Scientist: The target is a UTRA domain-containing protein from Enterococcus faecium: LTPTSIVLERKIIPATEGMAKKLDIAQGDDVLYIQRKRMADNIPIMLENNYFSYERYSFLMEEELTDSLYEVLKVQGTLAINPGETALEIVTADDQIAKIMEVAVGTPFFFMDTLINDQNNIPIHVGNQYYLGEVYRFYL

The starting design is an 84-residue minibinder: SKREKIMKIAKALLAIVSAVDNGMLPGFDTDSFHKIMRENGGSVNENGEITITKESLRKVLEELKEKYPDSGQVEYSLSLLDEI

This is the structural model for those sequences.
């Protein structure tokens, strides 16, 4: 069973104040927004939203992002080895998430906020991931 | 509390799942991750459903630390388990 990614959105948006601080760019600077849905055997299992400095990562516009994004980054000399602070919440699907992930409104997800820095601790991207909650069982 | 411990285990697991999904561990893919999970007492069924204990996750992360000693993602996940 080999998961694949489907690119749902790839567009340029202006940096919000929060994005700018996290990406170390100016508010209003171009941000490359990439949304991907990960499929396991035609079942959506994860939705990710990633926000990159467009100035540094514009080459991602020309890439087919159905495989590992970070292999593309590695070829261009960027190593995603330094995580920033990670936040985890439990959220429930609204109408939009429910439609994208093919689940009922109210379905629980793990929602994870991330910041990933390169080998020089310069930000690569901020983002979030929605992981279908029923896929995970934890025991102490 | 038990809930707080479960959420830290979840955070540690999902941080590594995110790293694997994003290719941050070179040469280590989802199939490799599922294999190392099974070898260390976790399980992954045909629908991709994961079951894991704190002890099993720690063993997985320790093996990943040996393979990827410079990975901040592996270190971060281990640090979360150390808080339990």

Where do they meet?

Colleague: The binder's first helix lies across a hydrophobic patch formed by target L88, F110, Y136 and F138. Its second strand pairs with the backbone of target V135 to Y139, and its fourth helix meets target P83 and T86. All the structures and binding outcomes here are computed predictions, not measurements.

Scientist: Should I prioritize G48F with E49A when choosing binders to make?

Colleague: No particular reason; predicted binding is about unchanged, so the starting design remains the incumbent. In the second strand, G48 only grazes target V135, whereas phenylalanine reaches target P3, A40 and I45. Position 49 touches target V135 either way. The added packing brings no evident net benefit.

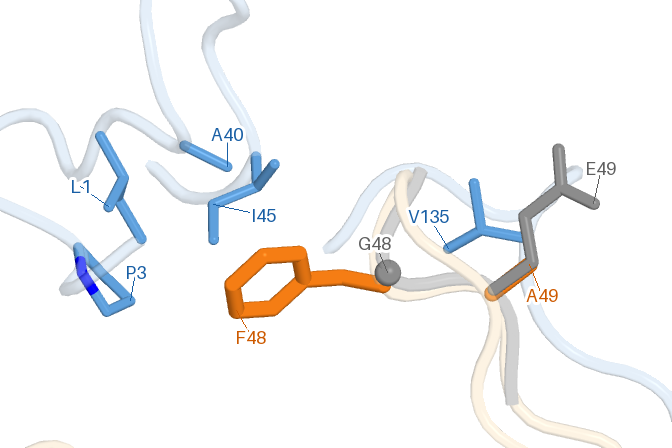
G48F and E49A near target P3, A40, I45 and V135, with old side chains gray, new ones orange and target residues blue. In every panel, a dashed line is a polar contact in that particular model; some don't hold up in repeat predictions, and the text doesn't count them.

Scientist: How would you describe the impact of T30L?

Colleague: Negative, the predictions suggest. T30, in the second helix, rests against target P3. The leucine design cannot be placed reliably, so its contacts offer no explanation.

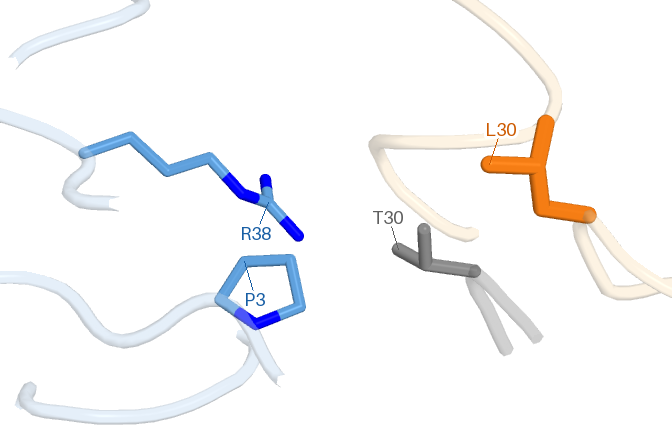
T30L near target P3 and R38.

Scientist: If we swap in K5E and P26G, does the binder hold on any differently?

Colleague: Not really; predicted binding is similar, and the incumbent stays. First-helix position 5 loses steady contact with target L140, while loop position 26 still only skims target E71 and K74. Elsewhere, binder E49 gains a salt bridge to target R137, perhaps compensating.

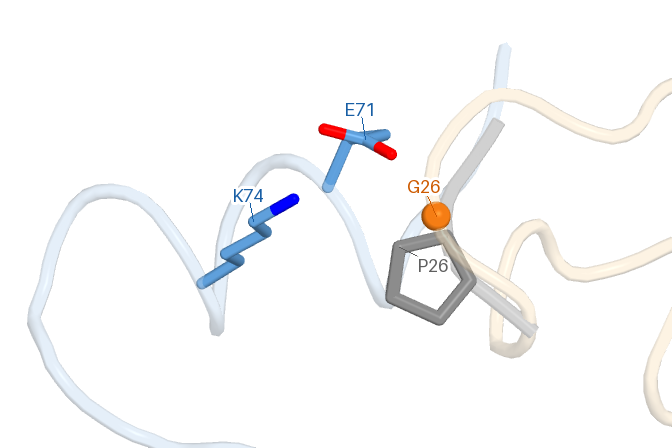
P26G near target E71 and K74.

Scientist: True or false: I50V with Q73F would favor binding.

Colleague: True, as modelled, and both carry forward. Valine preserves the strand's backbone hydrogen bonds to target V135 and R137. In the fourth helix, phenylalanine gives up glutamine's hydrogen bond to target A80 but extends packing from target P83 to I81 and I116. That hydrophobic coverage may explain the gain, though neither edit is isolated.

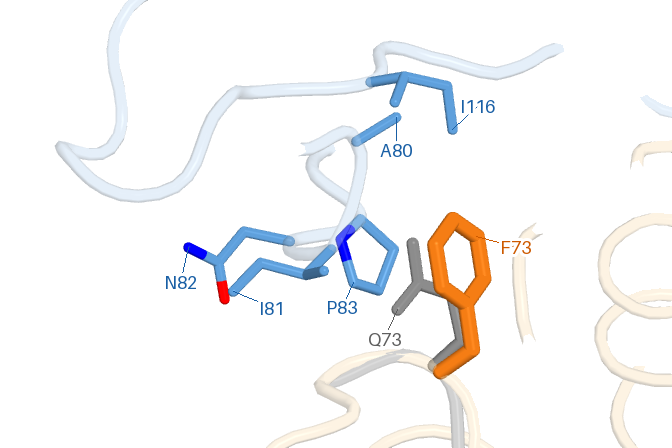
Q73F near target A80, I81, P83 and I116.

Scientist: Would L14F help or hurt?

Colleague: It is predicted to hurt. This first-helix leucine nestles among target L88, F110, M112, Y131 and Y136. Phenylalanine keeps those neighbors, but binder K2 and K5 lose target L140, suggesting that the larger ring displaces the helix.

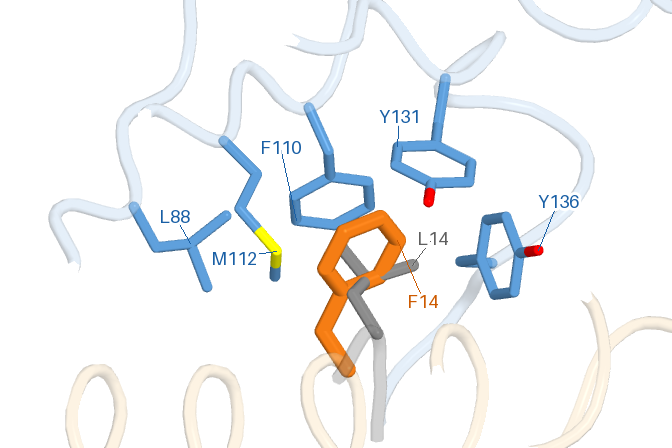
L14F among target L88, F110, M112, Y131 and Y136.

Scientist: Should I prioritize Y76V?

Colleague: No; predicted binding falls. The fourth-helix tyrosine spans target P83 and T86, while valine retains only P83. It is probably too short to cover both.

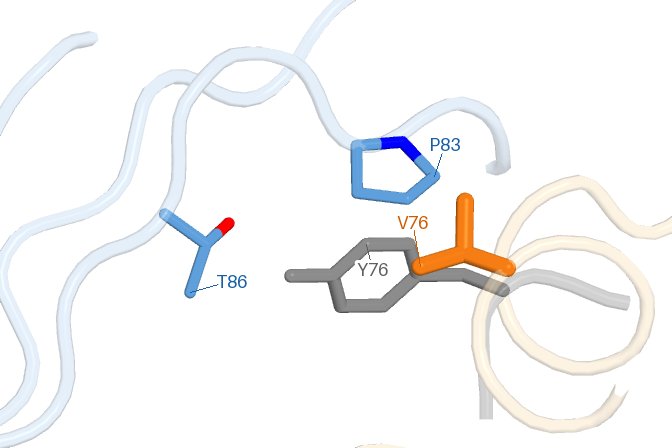
Y76V beside target P83 and T86.

Scientist: What is the impact of G72A with F73Y?

Colleague: Negative, by prediction. In the fourth helix, alanine touches target P83 but loses glycine's backbone hydrogen bond to target I81. Tyrosine keeps the ring's contacts and bonds to the backbone of target A80. The lost pairing may outweigh that addition, but either edit could be responsible.

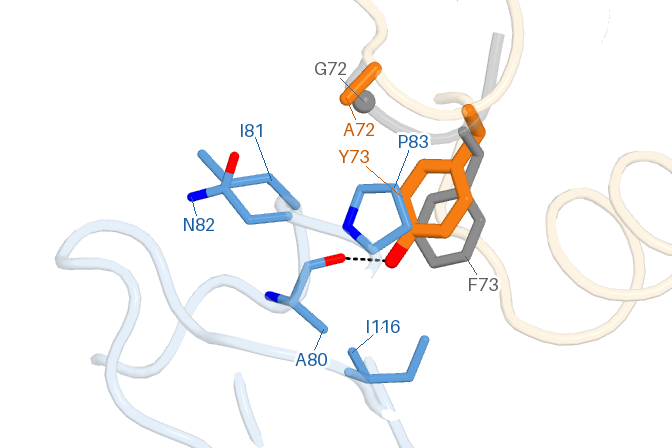
G72A and F73Y near target A80, I81, P83 and I116.

Scientist: Does swapping in K11H change the binder's hold?

Colleague: Yes, it is expected to hold better, and this becomes the incumbent. Both first-helix side chains lie against target T86, A87 and L88. Lysine hydrogen-bonds to the backbone of target T86; histidine also bonds to that residue, and binder Y76 gains hydrogen bonds there. The compact ring may let both helices engage it.

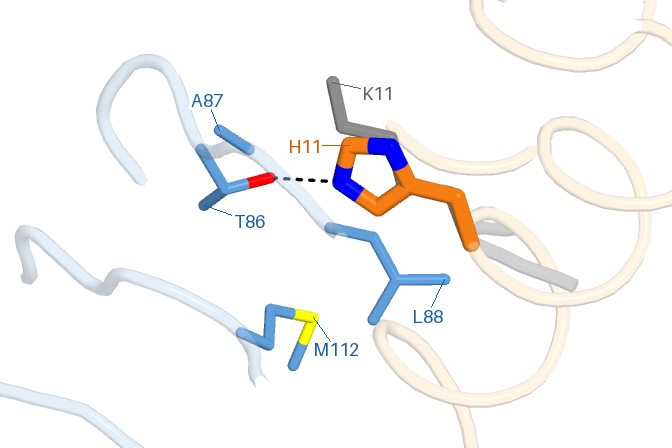
K11H beside target T86, A87 and L88.

Scientist: True or false: L14W with N22Y would favor binding.

Colleague: False; predicted binding is far worse. Tryptophan loses leucine's contact with target M112. Further along the first helix, position 22 abandons target R38 and Y70 for hydrogen bonds to target E48, N50 and Q129. Crowding at 14 would fit the L14F result, though N22Y may contribute.

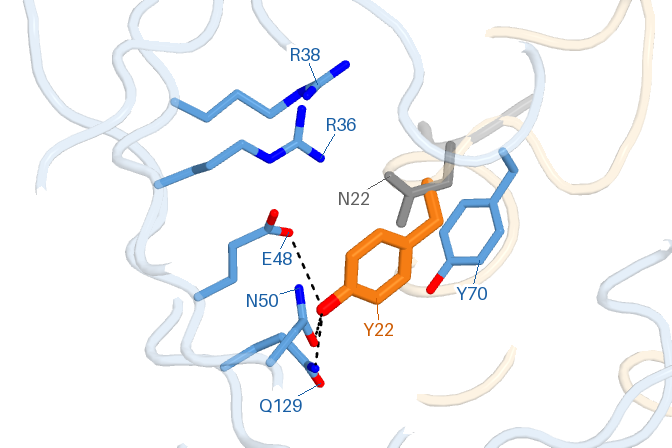
N22Y among target R38, E48, N50, Y70 and Q129.

Scientist: Would A10V help or hurt?

Colleague: Hurt, as computed. This first-helix alanine sits against target F110 and F138. Valine also reaches target L88, but binder L14 loses that same contact. The branched side chain may wedge the surfaces apart.

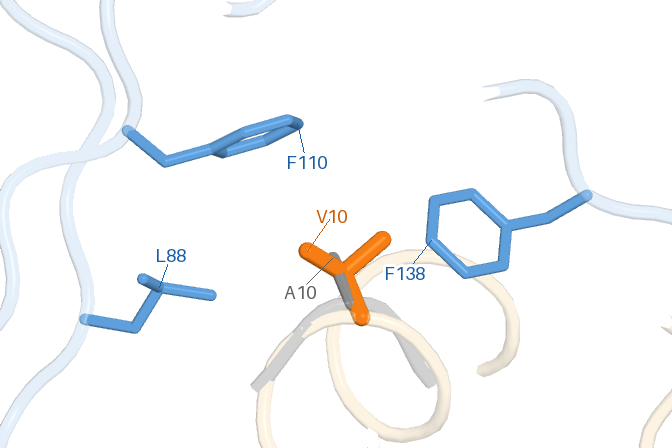
A10V against target L88, F110 and F138.

Scientist: Does I6L with A15T deserve priority?

Colleague: Yes; predicted binding rises, and both first-helix edits are kept. In the incumbent, I6 touches only target L140, while leucine adds target F138 and Y139. Position 15 hardly reaches target M112 either way. A better fit at 6 is plausible, though the edits are not separated.

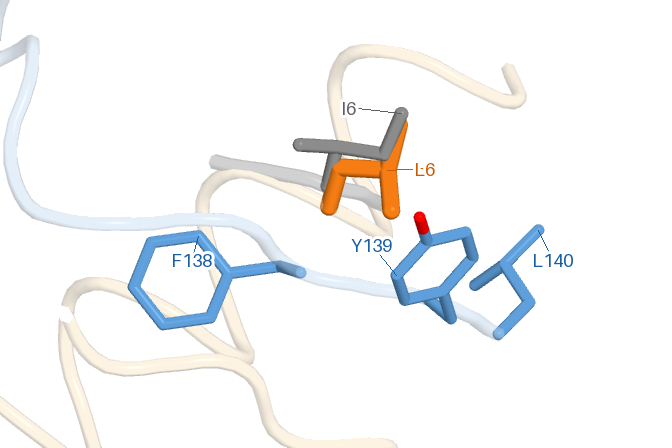
I6L beside target F138, Y139 and L140.

Scientist: How would you describe the effect of I9Y?

Colleague: Negative, in the prediction. Tyrosine keeps this first-helix position's contacts with target F138 and L140 and adds a hydrogen bond to the backbone of target Y139. However, binder L6 loses target Y139 and L140, so the ring may be displacing a useful neighbor.

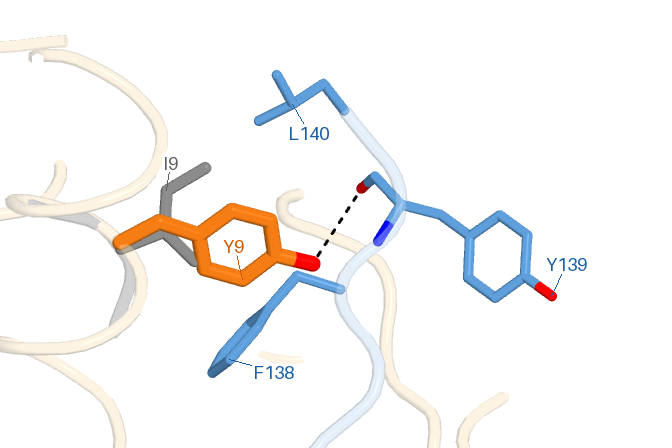
I9Y beside target F138, Y139 and L140.

Scientist: With L14N and F73N, does the binder hold on differently?

Colleague: Yes, its predicted hold is far weaker. L14 fills the patch around target F110, and F73 covers target I81, P83 and I116. No reliable arrangement emerges with the asparagines. Small polar amides probably cannot replace that hydrophobic packing, though each edit's share is unknown.

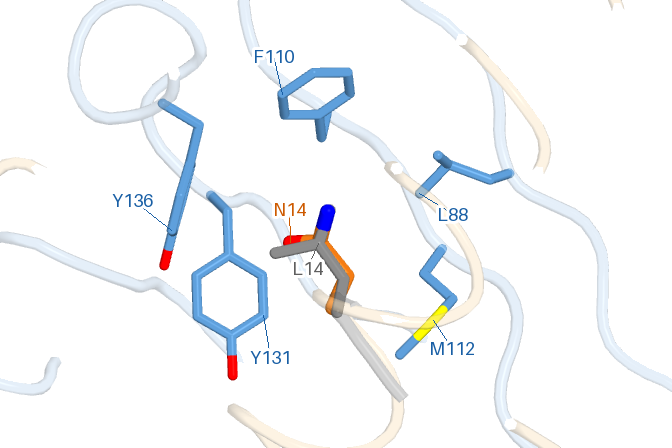
L14N among target L88, F110, M112, Y131 and Y136.

Scientist: True or false: S18V with E49R would favor binding.

Colleague: False; the pair is expected to disfavor it. First-helix S18 trades its hydrogen bond to target Q129 for packing against target Q129 and Y131. On the strand, arginine still touches target V135 but brings positive charge near target R137. The lost bond or the repulsion could each matter.

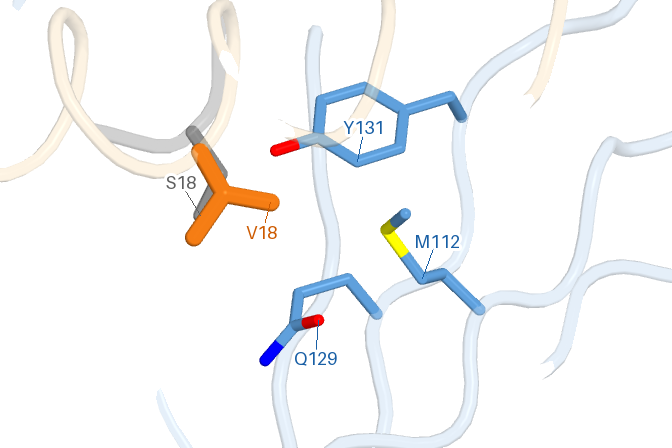
S18V near target M112, Q129 and Y131.

Scientist: Would L13F help or hurt?

Colleague: Help, as modelled, and it joins the incumbent. Both first-helix residues contact target Y136 and F138, but a ring may fit those aromatics more fully. Binder N22 also gains a hydrogen bond to target R36.

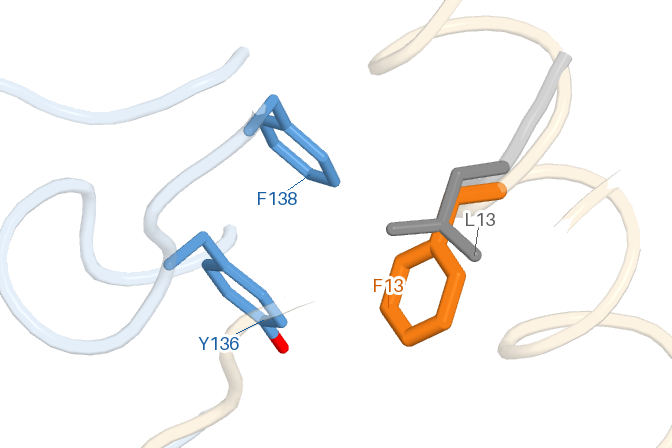
L13F against target Y136 and F138.

Scientist: Should I prioritize M7A with M24H?

Colleague: No; computed binding drops. First-helix M7 stretches across target L88, E89, I90 and F110, whereas alanine merely brushes L88. In the loop, histidine keeps target A80 but loses target Y70. Reduced packing at either position could explain it.

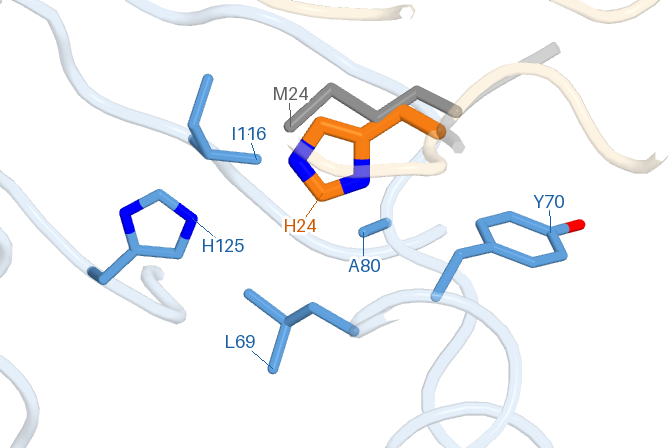
M24H near target Y70 and A80.

Scientist: What is the impact of M24A with E49W?

Colleague: Positive, by prediction, and both are kept. Loop alanine releases target A80 but retains target Y70, with which binder N22 gains a backbone hydrogen bond. Tryptophan extends the strand's packing from target V135 to E134. A closer-fitting loop, broader packing or both may be responsible.

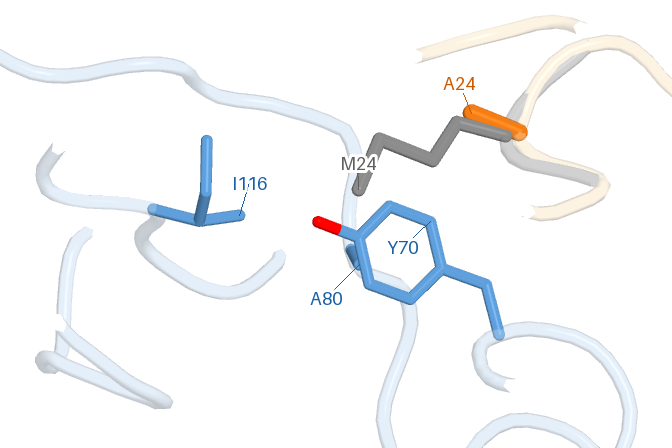
M24A near target Y70, A80 and I116.

Scientist: Which design is best overall?

Colleague: The one carrying I6L, K11H, L13F, A15T, M24A, E49W, I50V and Q73F, predicted to bind far better than the start: SKREKLMKIAHAFLTIVSAVDNGALPGFDTDSFHKIMRENGGSVNENGWVTITKESLRKVLEELKEKYPDSGFVEYSLSLLDEI

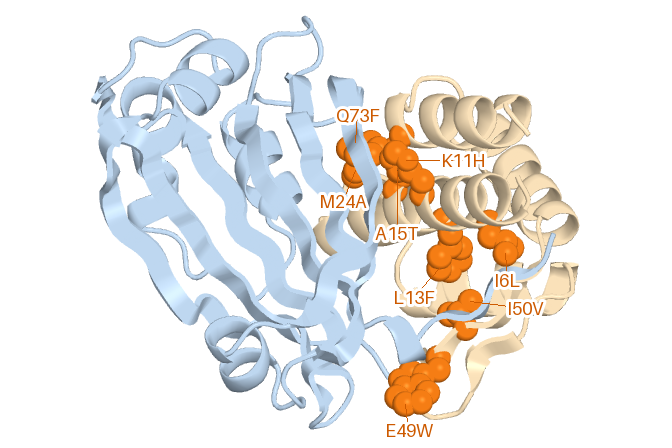
The final complex, with the target pale blue, the binder pale orange and side chains that differ from the start as orange spheres.

Scientist: What does this target want from a binder?

Colleague: The predictions favor a hydrophobic first helix with carefully sized side chains: leucine at 6 and 14, methionine at 7, isoleucine at 9, alanine at 10 and phenylalanine at 13. Binder residues 50, 52, 54 and G72 supply backbone pairing. Binder H11 and Y76 hydrogen-bond to target T86, while binder F73 covers the patch around target P83. A small residue at binder 24 and an aromatic at 49 are favored as a pair.

The predictions argue against extra bulk at binder 9, 10 and 14, leucine at 30 and shortening 76. Less certainly, because those edits come paired, they disfavor small polar residues at 14 and 73, trimming 7, and positive charge beside target R137.